A phenylalanine on one helix of shikimate kinase marks the site explored here, where oily patches lie among charged side chains and a glycine-rich loop. This enzyme, from Bacillota, is the target of a 66-residue minibinder with three helices, the third supplying most of the interface. All structures and binding changes here are computed predictions rather than observations.

The target sequence is: MNEGNKGENIVLIGFMGCGKTSVTKELAKRLNLNFIDMDEKIEKAEGKTVSEIFRDHGEAYFRELETTYLKSLKDQKNKIISTGGGVILREENIEMLKKIGVVVFLQADVAHILKNIKDDHKRPLLQEEQDLEGKISSMLEIREPLYLSTANVIIQTSGKPIKSIVDEILAIL

The starting binder is: DEDDEKIDEEAEQLISILNHPSKDIEDYMKRFFKVIDKFEKKAKDPKEYDLVWLFLEIFESIISQQ

The two are predicted to dock like this:
Amino acid sequence: MNEGNKGENIVLIGFMGCGKTSVTKELAKRLNLNFIDMDEKIEKAEGKTVSEIFRDHGEAYFRELETTYLKSLKDQKNKIISTGGGVILREENIEMLKKIGVVVFLQADVAHILKNIKDDHKRPLLQEEQDLEGKISSMLEIREPLYLSTANVIIQTSGKPIKSIVDEILAIL
Amino acid sequence: DEDDEKIDEEAEQLISILNHPSKDIEDYMKRFFKVIDKFEKKAKDPKEYDLVWLFLEIFESIISQQ
């Protein structure tokens, strides 16, 4: 048990497909702590799914909701917090994340993200997924420096089962 | 098995929509959001939810460039 981390939150950041939700749940189970899924909480507060929010108000509006929700977390303790893949796109959010708790970046590469999607559907994605790979790479080029600059801890997730990832997190914390 | 077949159909439609943007933005958005809504309602696990986000953000990138 790390005396310096008693009472702190653990905040998971990372790109879509990195396993944040699954890692959050397993980590919370292992530590016997409650977890918060920011995307789920935002959807509940809005009474809308994420696609409905994007349709009705656009991405920028969702980013404002993320900032508002982060402000509400300032007094939370002993939580495992899963964030959206774009939470680091606003500098204000980056500063709040660092104050909320220990920030863990779950780093995965584009090829692994696509492979996980392909394997779960039991069918190859279309050959045109190469076009999507390029778009994903472009988004990650923008986001990866922001994830790296925000994180206290970086965990490589590609090709690892969730329990192994959680073991690594616990070993470092 | 049966969930895999159903969600694969919407995923394939979304990939096609994203790869073939239209000058008729209103129609393009209507088609995308109709399919993503169906896909999202069928999504049962975290990986499928991550796909919702992936498709949404790719879509927003395409729209913002027009």
């Amino acid at each position: 048990m790390n005396e310096g981390n008693k009472g702190e939150n653990i905040v998971l950041i990372g790109f879509m497909g990195c396993g944040k939700t699954s890692v959050t749940k397993e980590l919370a189970k292992r530590l016997n702590l409650n977890f918060i899924d920011m995307d789920e909480k935002i959807e509940k507060a809005e009474g809308k799914t994420v696609s409905e929010i994007f349709r009705d108000h656009g991405e920028a509006y969702f980013r404002e909701l993320e900032t508002t929700y982060l402000k509400s977390l300032k007094d939370q303790k002993n939580k495992i917090i899963s964030t959206g893949g774009g939470v680091i796109l606003r500098e204000e959010n980056i500063e709040m994340l660092k104050k909320i708790g220990v920030v863990v970046f779950l780093q995965a590469d584009v090829a692994h993200i696509l492979k996980n999607i392909k394997d779960d559907h039991k069918r190859p994605l279309l050959q045109e997924e190469q076009d999507l790979e390029g778009k994903i790479s472009s988004m990650l080029e923008i986001r990866e420096p922001l994830y790296l600059s925000t994180a206290n801890v970086i965990i490589q997730t590609s090709g690892k089962p969730i329990k192994s990832i959680v073991d690594e997190i616990l070993a470092i914390l | 098995d049966e969930d895999d077949e159903k969600i694969d159909e919407e995923a394939e439609q979304l990939i096609s929509i994203l790869n073939h943007p239209s000058k008729d933005i209103e129609d393009y958005m209507k088609r995308f959001f109709k399919v993503i809504d169906k896909f999202e309602k069928k999504a049962k696990d975290p990986k499928e939810y991550d796909l919702v986000w992936l498709f949404l953000e790719i879509f927003e990138s395409i729209i913002s460039q027009q």

Each trial edits the parent sequence, meaning the best binder so far, and is compared with it.

How do E40I and E57R together affect complex formation? It is predicted to be strongly disfavoured. In the parent sequence, Glu40 hydrogen-bonds to the target's Thr49 and Ser51, and Glu57 forms salt bridges with target Arg63 and Arg143. An arginine facing those arginines would plausibly be repelled, but the variant cannot be placed reliably on the target, and neither edit can be singled out.

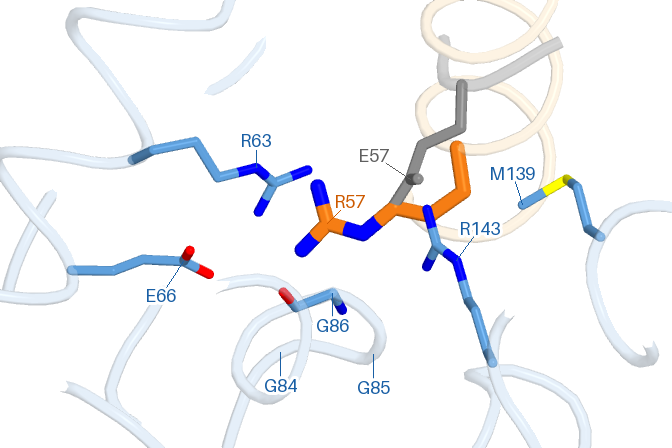
E57R is shown near target Arg63, Met139 and Arg143, with the old side chain gray, the new one orange and target residues blue. Dashes in these pictures mark polar contacts in a single prediction; the text follows the consensus of the predictions, so the two can differ.

What is the expected binding outcome of D50N with W53M? Probably diminished binding. Binder Trp53 nestles among target Met16, Val50, Phe54 and Phe62 and hydrogen-bonds to Asp39, whereas methionine keeps only Val50 and Phe62. Binder Asn50 stays against target Gly17 but lacks the aspartate's hydrogen bond to its backbone. Either loss could matter.

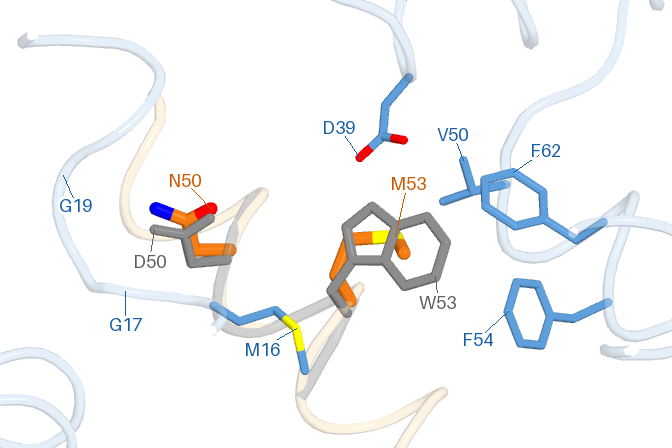
W53M and D50N are shown with target Met16, Gly17, Asp39, Val50, Phe54 and Phe62.

Is the V52A variant a poorer binder than the parent sequence? Yes, it is predicted to be poorer. Binder Val52 only grazes target Val50, and alanine makes no lasting contact, while binder Glu40 shifts its packing from target Thr49 to Ser51. Some bulk at position 52 may help seat the helix.

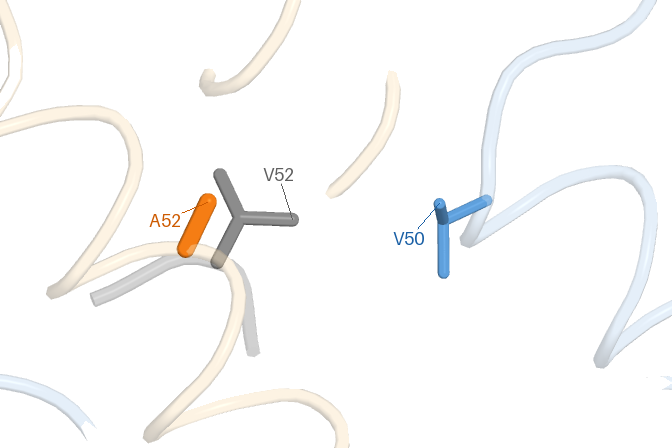
V52A is shown beside target Val50.

What does E60M do to complex formation? It is predicted to leave it essentially unaffected. Both side chains lie against target Phe54 and Glu59. Methionine removes a negative charge close to Glu59, but that repulsion apparently costs little, and the edit is not kept.

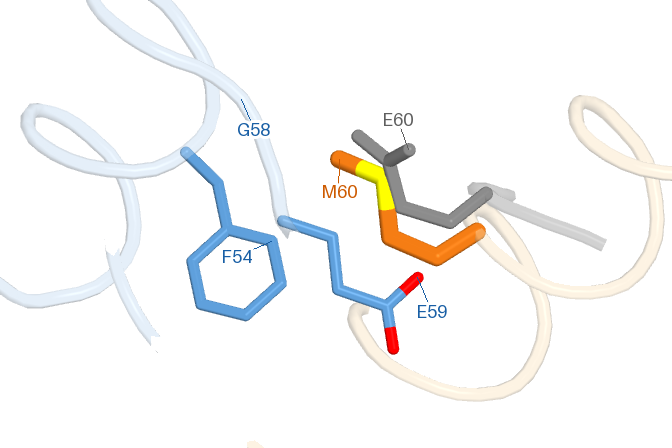
E60M is shown with target Phe54, Gly58 and Glu59.

What binding outcome is expected from I15W with Y49N? Probably weaker binding. In the parent sequence, Ile15 touches target Leu132 and Tyr49 hydrogen-bonds to target Glu43. The variant docks differently, with Trp15 against target Arg55 and Asn49 just reaching target Lys135, so the loss cannot be traced to one contact.

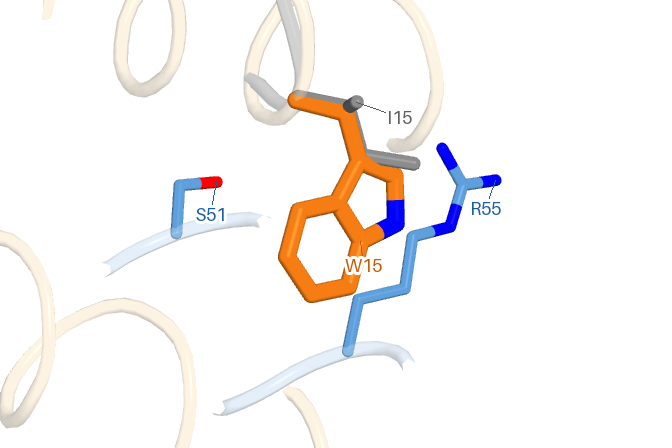
I15W is shown near target Ser51 and Arg55, with the old binder laid onto the new pose.

Do D8L and L51F make a poorer binder? Yes, a far poorer one is predicted. Binder Asp8 hydrogen-bonds to target His121 and pairs with the charge of Arg123, neither of which leucine can do. Binder Leu51 rests on target Ile117 and His121, while phenylalanine keeps only Ile117. Together the edits seem to loosen the hold on this stretch of the target.

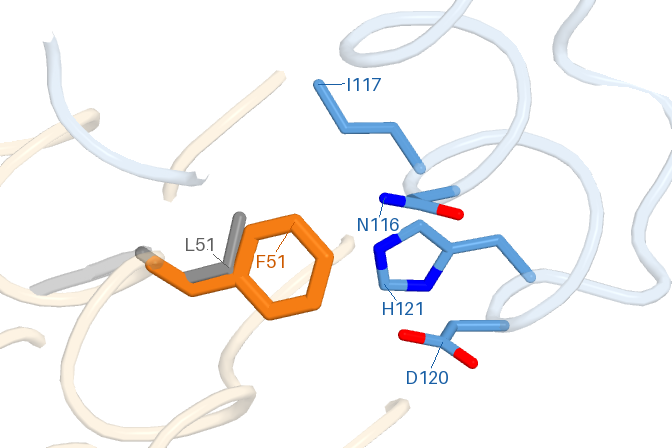
L51F is shown with target Asn116, Ile117, Asp120 and His121.

How does complex formation respond to L56F? It is predicted to be heavily disfavoured. Phenylalanine meets the same target residues as leucine, Val50, Ser51 and Phe54, and binder Ile15 even gains contact with target Leu125. The contacts do not explain the result, though the larger, rigid ring may fit the space badly.

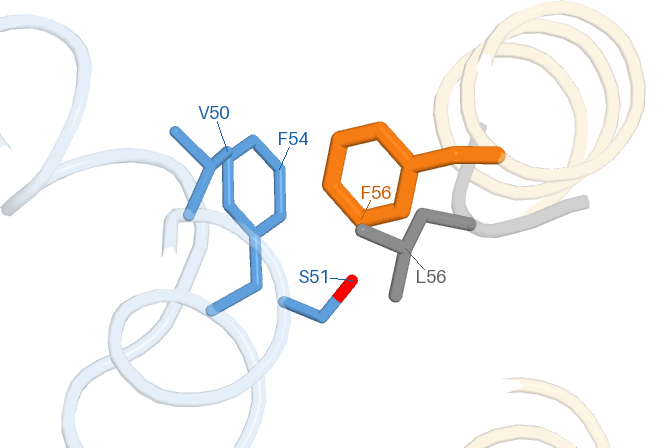
L56F is shown against target Val50, Ser51 and Phe54.

What is expected of binding with L51A and E60Q? It is probably much diminished. Binder Ala51 loses target His121 and scarcely reaches Ile117, and the pose shifts. Binder Gln60 retains target Phe54 and Glu59. Since position 60 tolerates methionine, the shortened leucine is the likelier cause, although this trial does not isolate it.

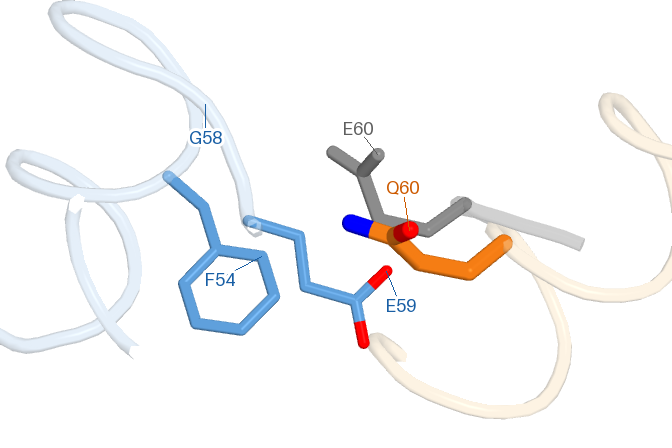
E60Q is shown with target Phe54, Gly58 and Glu59.

Is the variant with E5K and W53N poorer than the parent sequence? Yes, its predicted binding is far poorer. Binder position 5 has no stable contact either way. Binder Asn53 preserves the hydrogen bond to target Asp39 but gives up all the tryptophan's packing, and binder Ile58 leaves target Leu132. This suggests that the hydrogen bond cannot substitute for filling the hydrophobic pocket.

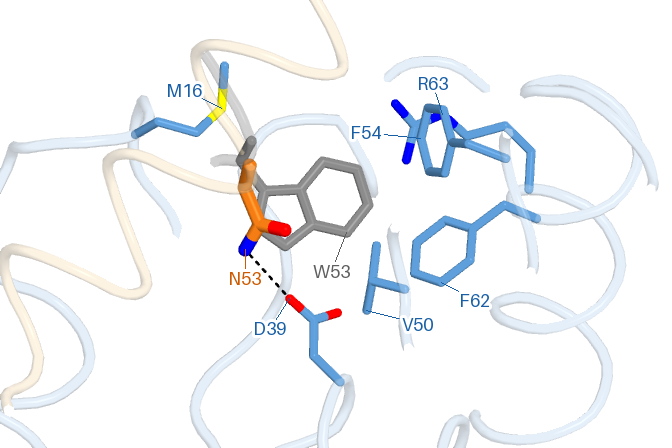
W53N is shown among target Met16, Asp39, Val50, Phe54 and Phe62.

What effect does I7H have on complex formation? Little or none is predicted. Binder Ile7 leans on target His121, and histidine forms no persistent contact in its place. That contact appears dispensable, and the parent sequence stays as it is.

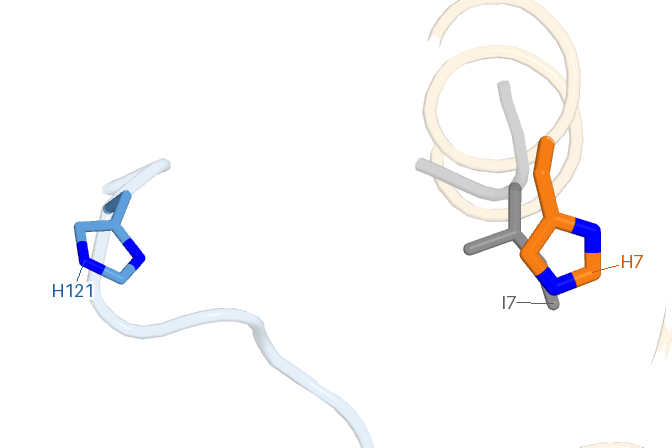
I7H is shown beside target His121.

What is the expected binding outcome of D8Y with E48D? Probably reduced binding. Binder Tyr8 merely brushes target Lys122 and Arg123, forfeiting the aspartate's salt bridge and hydrogen bond, while binder Asp48 loses a faint touch on target His121. Both replacements of Asp8 accompany a decline, which hints that its charge is useful, but each comes with another edit.

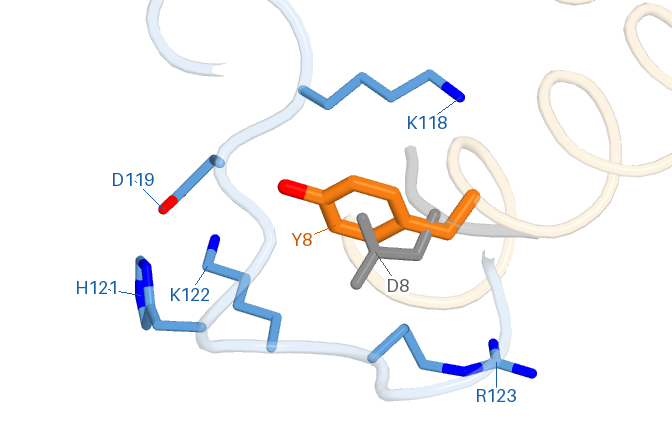
D8Y is shown near target His121, Lys122 and Arg123.

Is the E57F variant a poorer binder than the parent sequence? Yes, it is predicted to be far poorer. On the binder's third helix, Phe57 keeps the glutamate's contacts with target Met16 and Met139 and lies against Arg143, but the salt bridges to target Arg63 and Arg143 are gone. A bulky, nonpolar ring probably suits this charged spot badly.

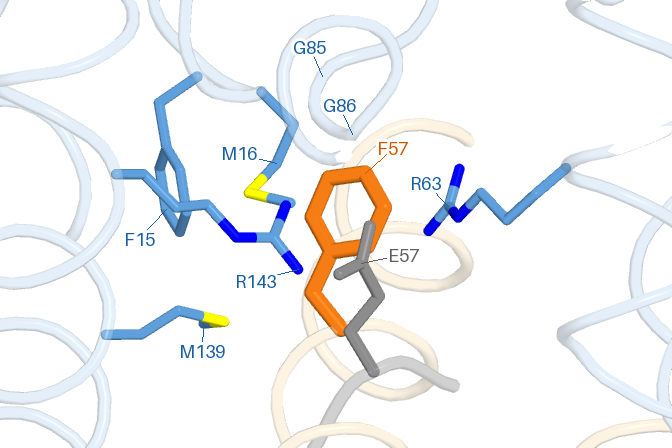
E57F is shown with target Met16, Arg63, Met139 and Arg143.

What do D4R and I36L do to complex formation? It is predicted to be strongly disfavoured. Binder Asp4 has no steady partner, but Arg4 brings a positive charge close to target Arg123. Binder Leu36 sits more fully against target Ser51 than isoleucine does. Charge repulsion is a plausible cause, though the leucine may contribute.

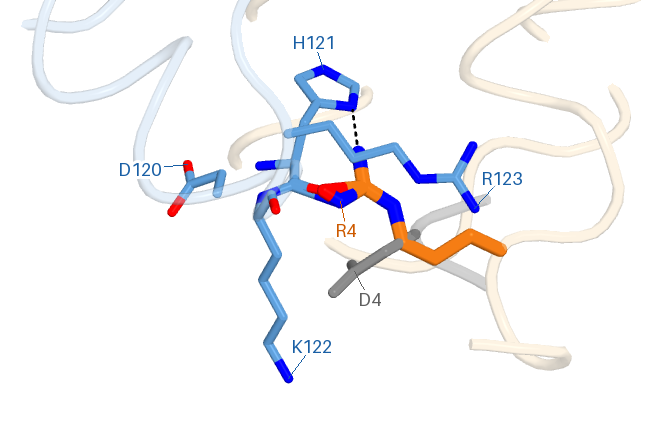
D4R is shown with target Asp120, His121, Lys122 and Arg123.

What binding outcome is expected from D37M? Probably improved binding. On the binder's second helix, Asp37 lies near the like charge of target Glu52, whereas neutral methionine settles against Glu52 and Arg55. Trading repulsion for packing may explain the gain. Elsewhere, target Leu132 exchanges binder Ile15 and Ile58 for Leu54. D37M joins the parent sequence.

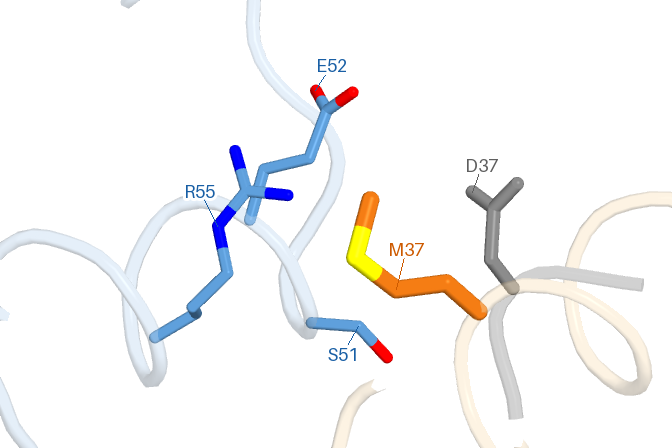
D37M is shown with target Ser51, Glu52 and Arg55.

Do V52M and L56I give a poorer binder? Yes, much poorer, by prediction. Binder Met52 only skims target Ser51, and binder Ile56 contacts just target Phe54. Binder Met37 also loses target Glu52, and binder Glu40 its hydrogen bond to the backbone of target Ser51. Given L56F, position 56 may need leucine's particular shape, but these two edits are not separated.

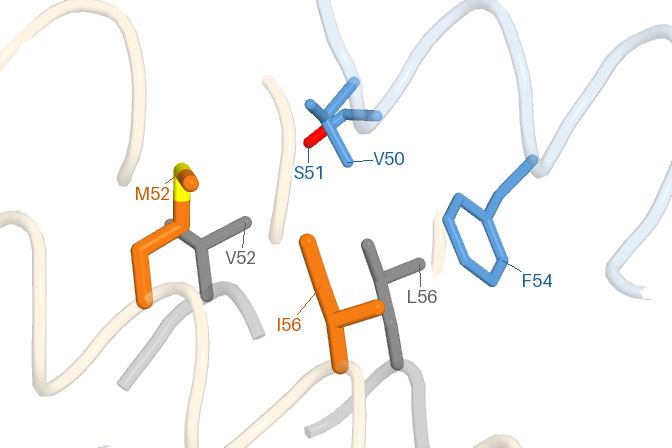
L56I and V52M are shown with target Val50, Ser51 and Phe54.

How do P46E and V52F together affect complex formation? It is predicted to be favoured. Binder Pro46 has no steady contact in this parent, while Glu46 hydrogen-bonds to the backbone of target Lys20, Thr21 and Ser22 and to the Ser22 side chain, just past the glycine-rich loop. Such motifs typically cradle phosphate, so a carboxylate plausibly suits this one. Binder Phe52 presses on target Val50 and Ser51, which valine only grazes. Either edit may supply the gain, and both are carried forward.

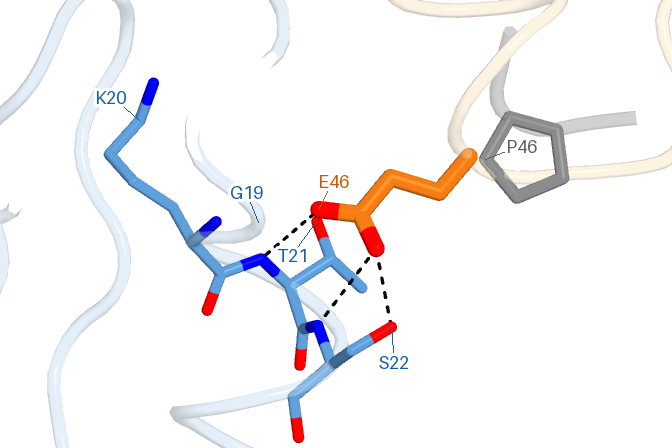
P46E is shown with target Gly19, Lys20, Thr21 and Ser22.

What is the expected binding outcome of E57N? Probably little change in binding. Binder Asn57 replaces the salt bridges to target Arg63 and Arg143 with a hydrogen bond to Arg143. The pose shifts, bringing binder Ile15 and Leu51 onto target Leu126, while binder Trp53 loses its hydrogen bond to target Asp39. A compact polar group may suffice here, or the new packing may compensate. The edit is not kept.

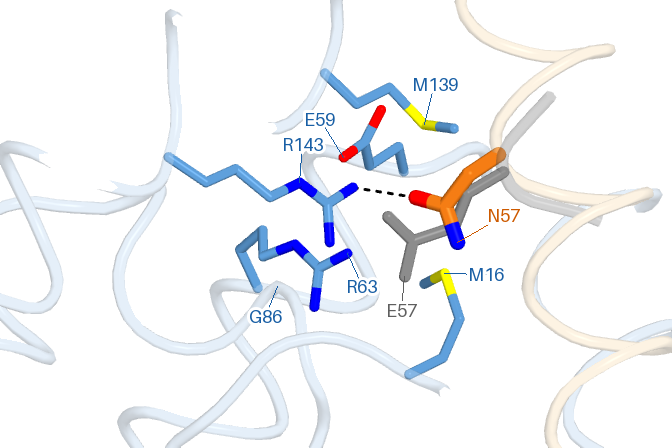
E57N is shown near target Glu59, Arg63 and Arg143.

The best design overall carries D37M, P46E and V52F, and is predicted to bind far better than the start, with a confidently modelled interface.

Its sequence is: DEDDEKIDEEAEQLISILNHPSKDIEDYMKRFFKVIMKFEKKAKDEKEYDLFWLFLEIFESIISQQ

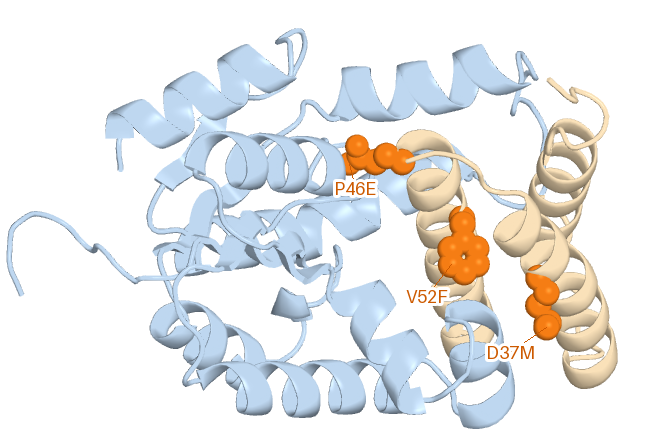
The final complex is shown with the target pale blue, the binder pale orange and the side chains changed by D37M, P46E and V52F as orange spheres.

What does this target want from a binder? The predictions favour a hydrophobic face on the third helix: large Trp53 in the pocket beside target Phe54, leucine at 56, and probably Leu51 against target Ile117 and a bulky residue at 52. They favour methionine over aspartate at binder position 37, facing target Glu52. Acidic groups at binder positions 46 and 50 appear to suit the backbone of the target's glycine-rich motif, as Asp8 may suit target Arg123, though none is tested alone. Binder position 57 accepts glutamate or asparagine, and positions 7 and 60 show some latitude. The predictions argue against phenylalanine at 56 or 57 and alanine at 52, and, less directly, against shrinking 51 or 53 or pointing arginines at the target's own.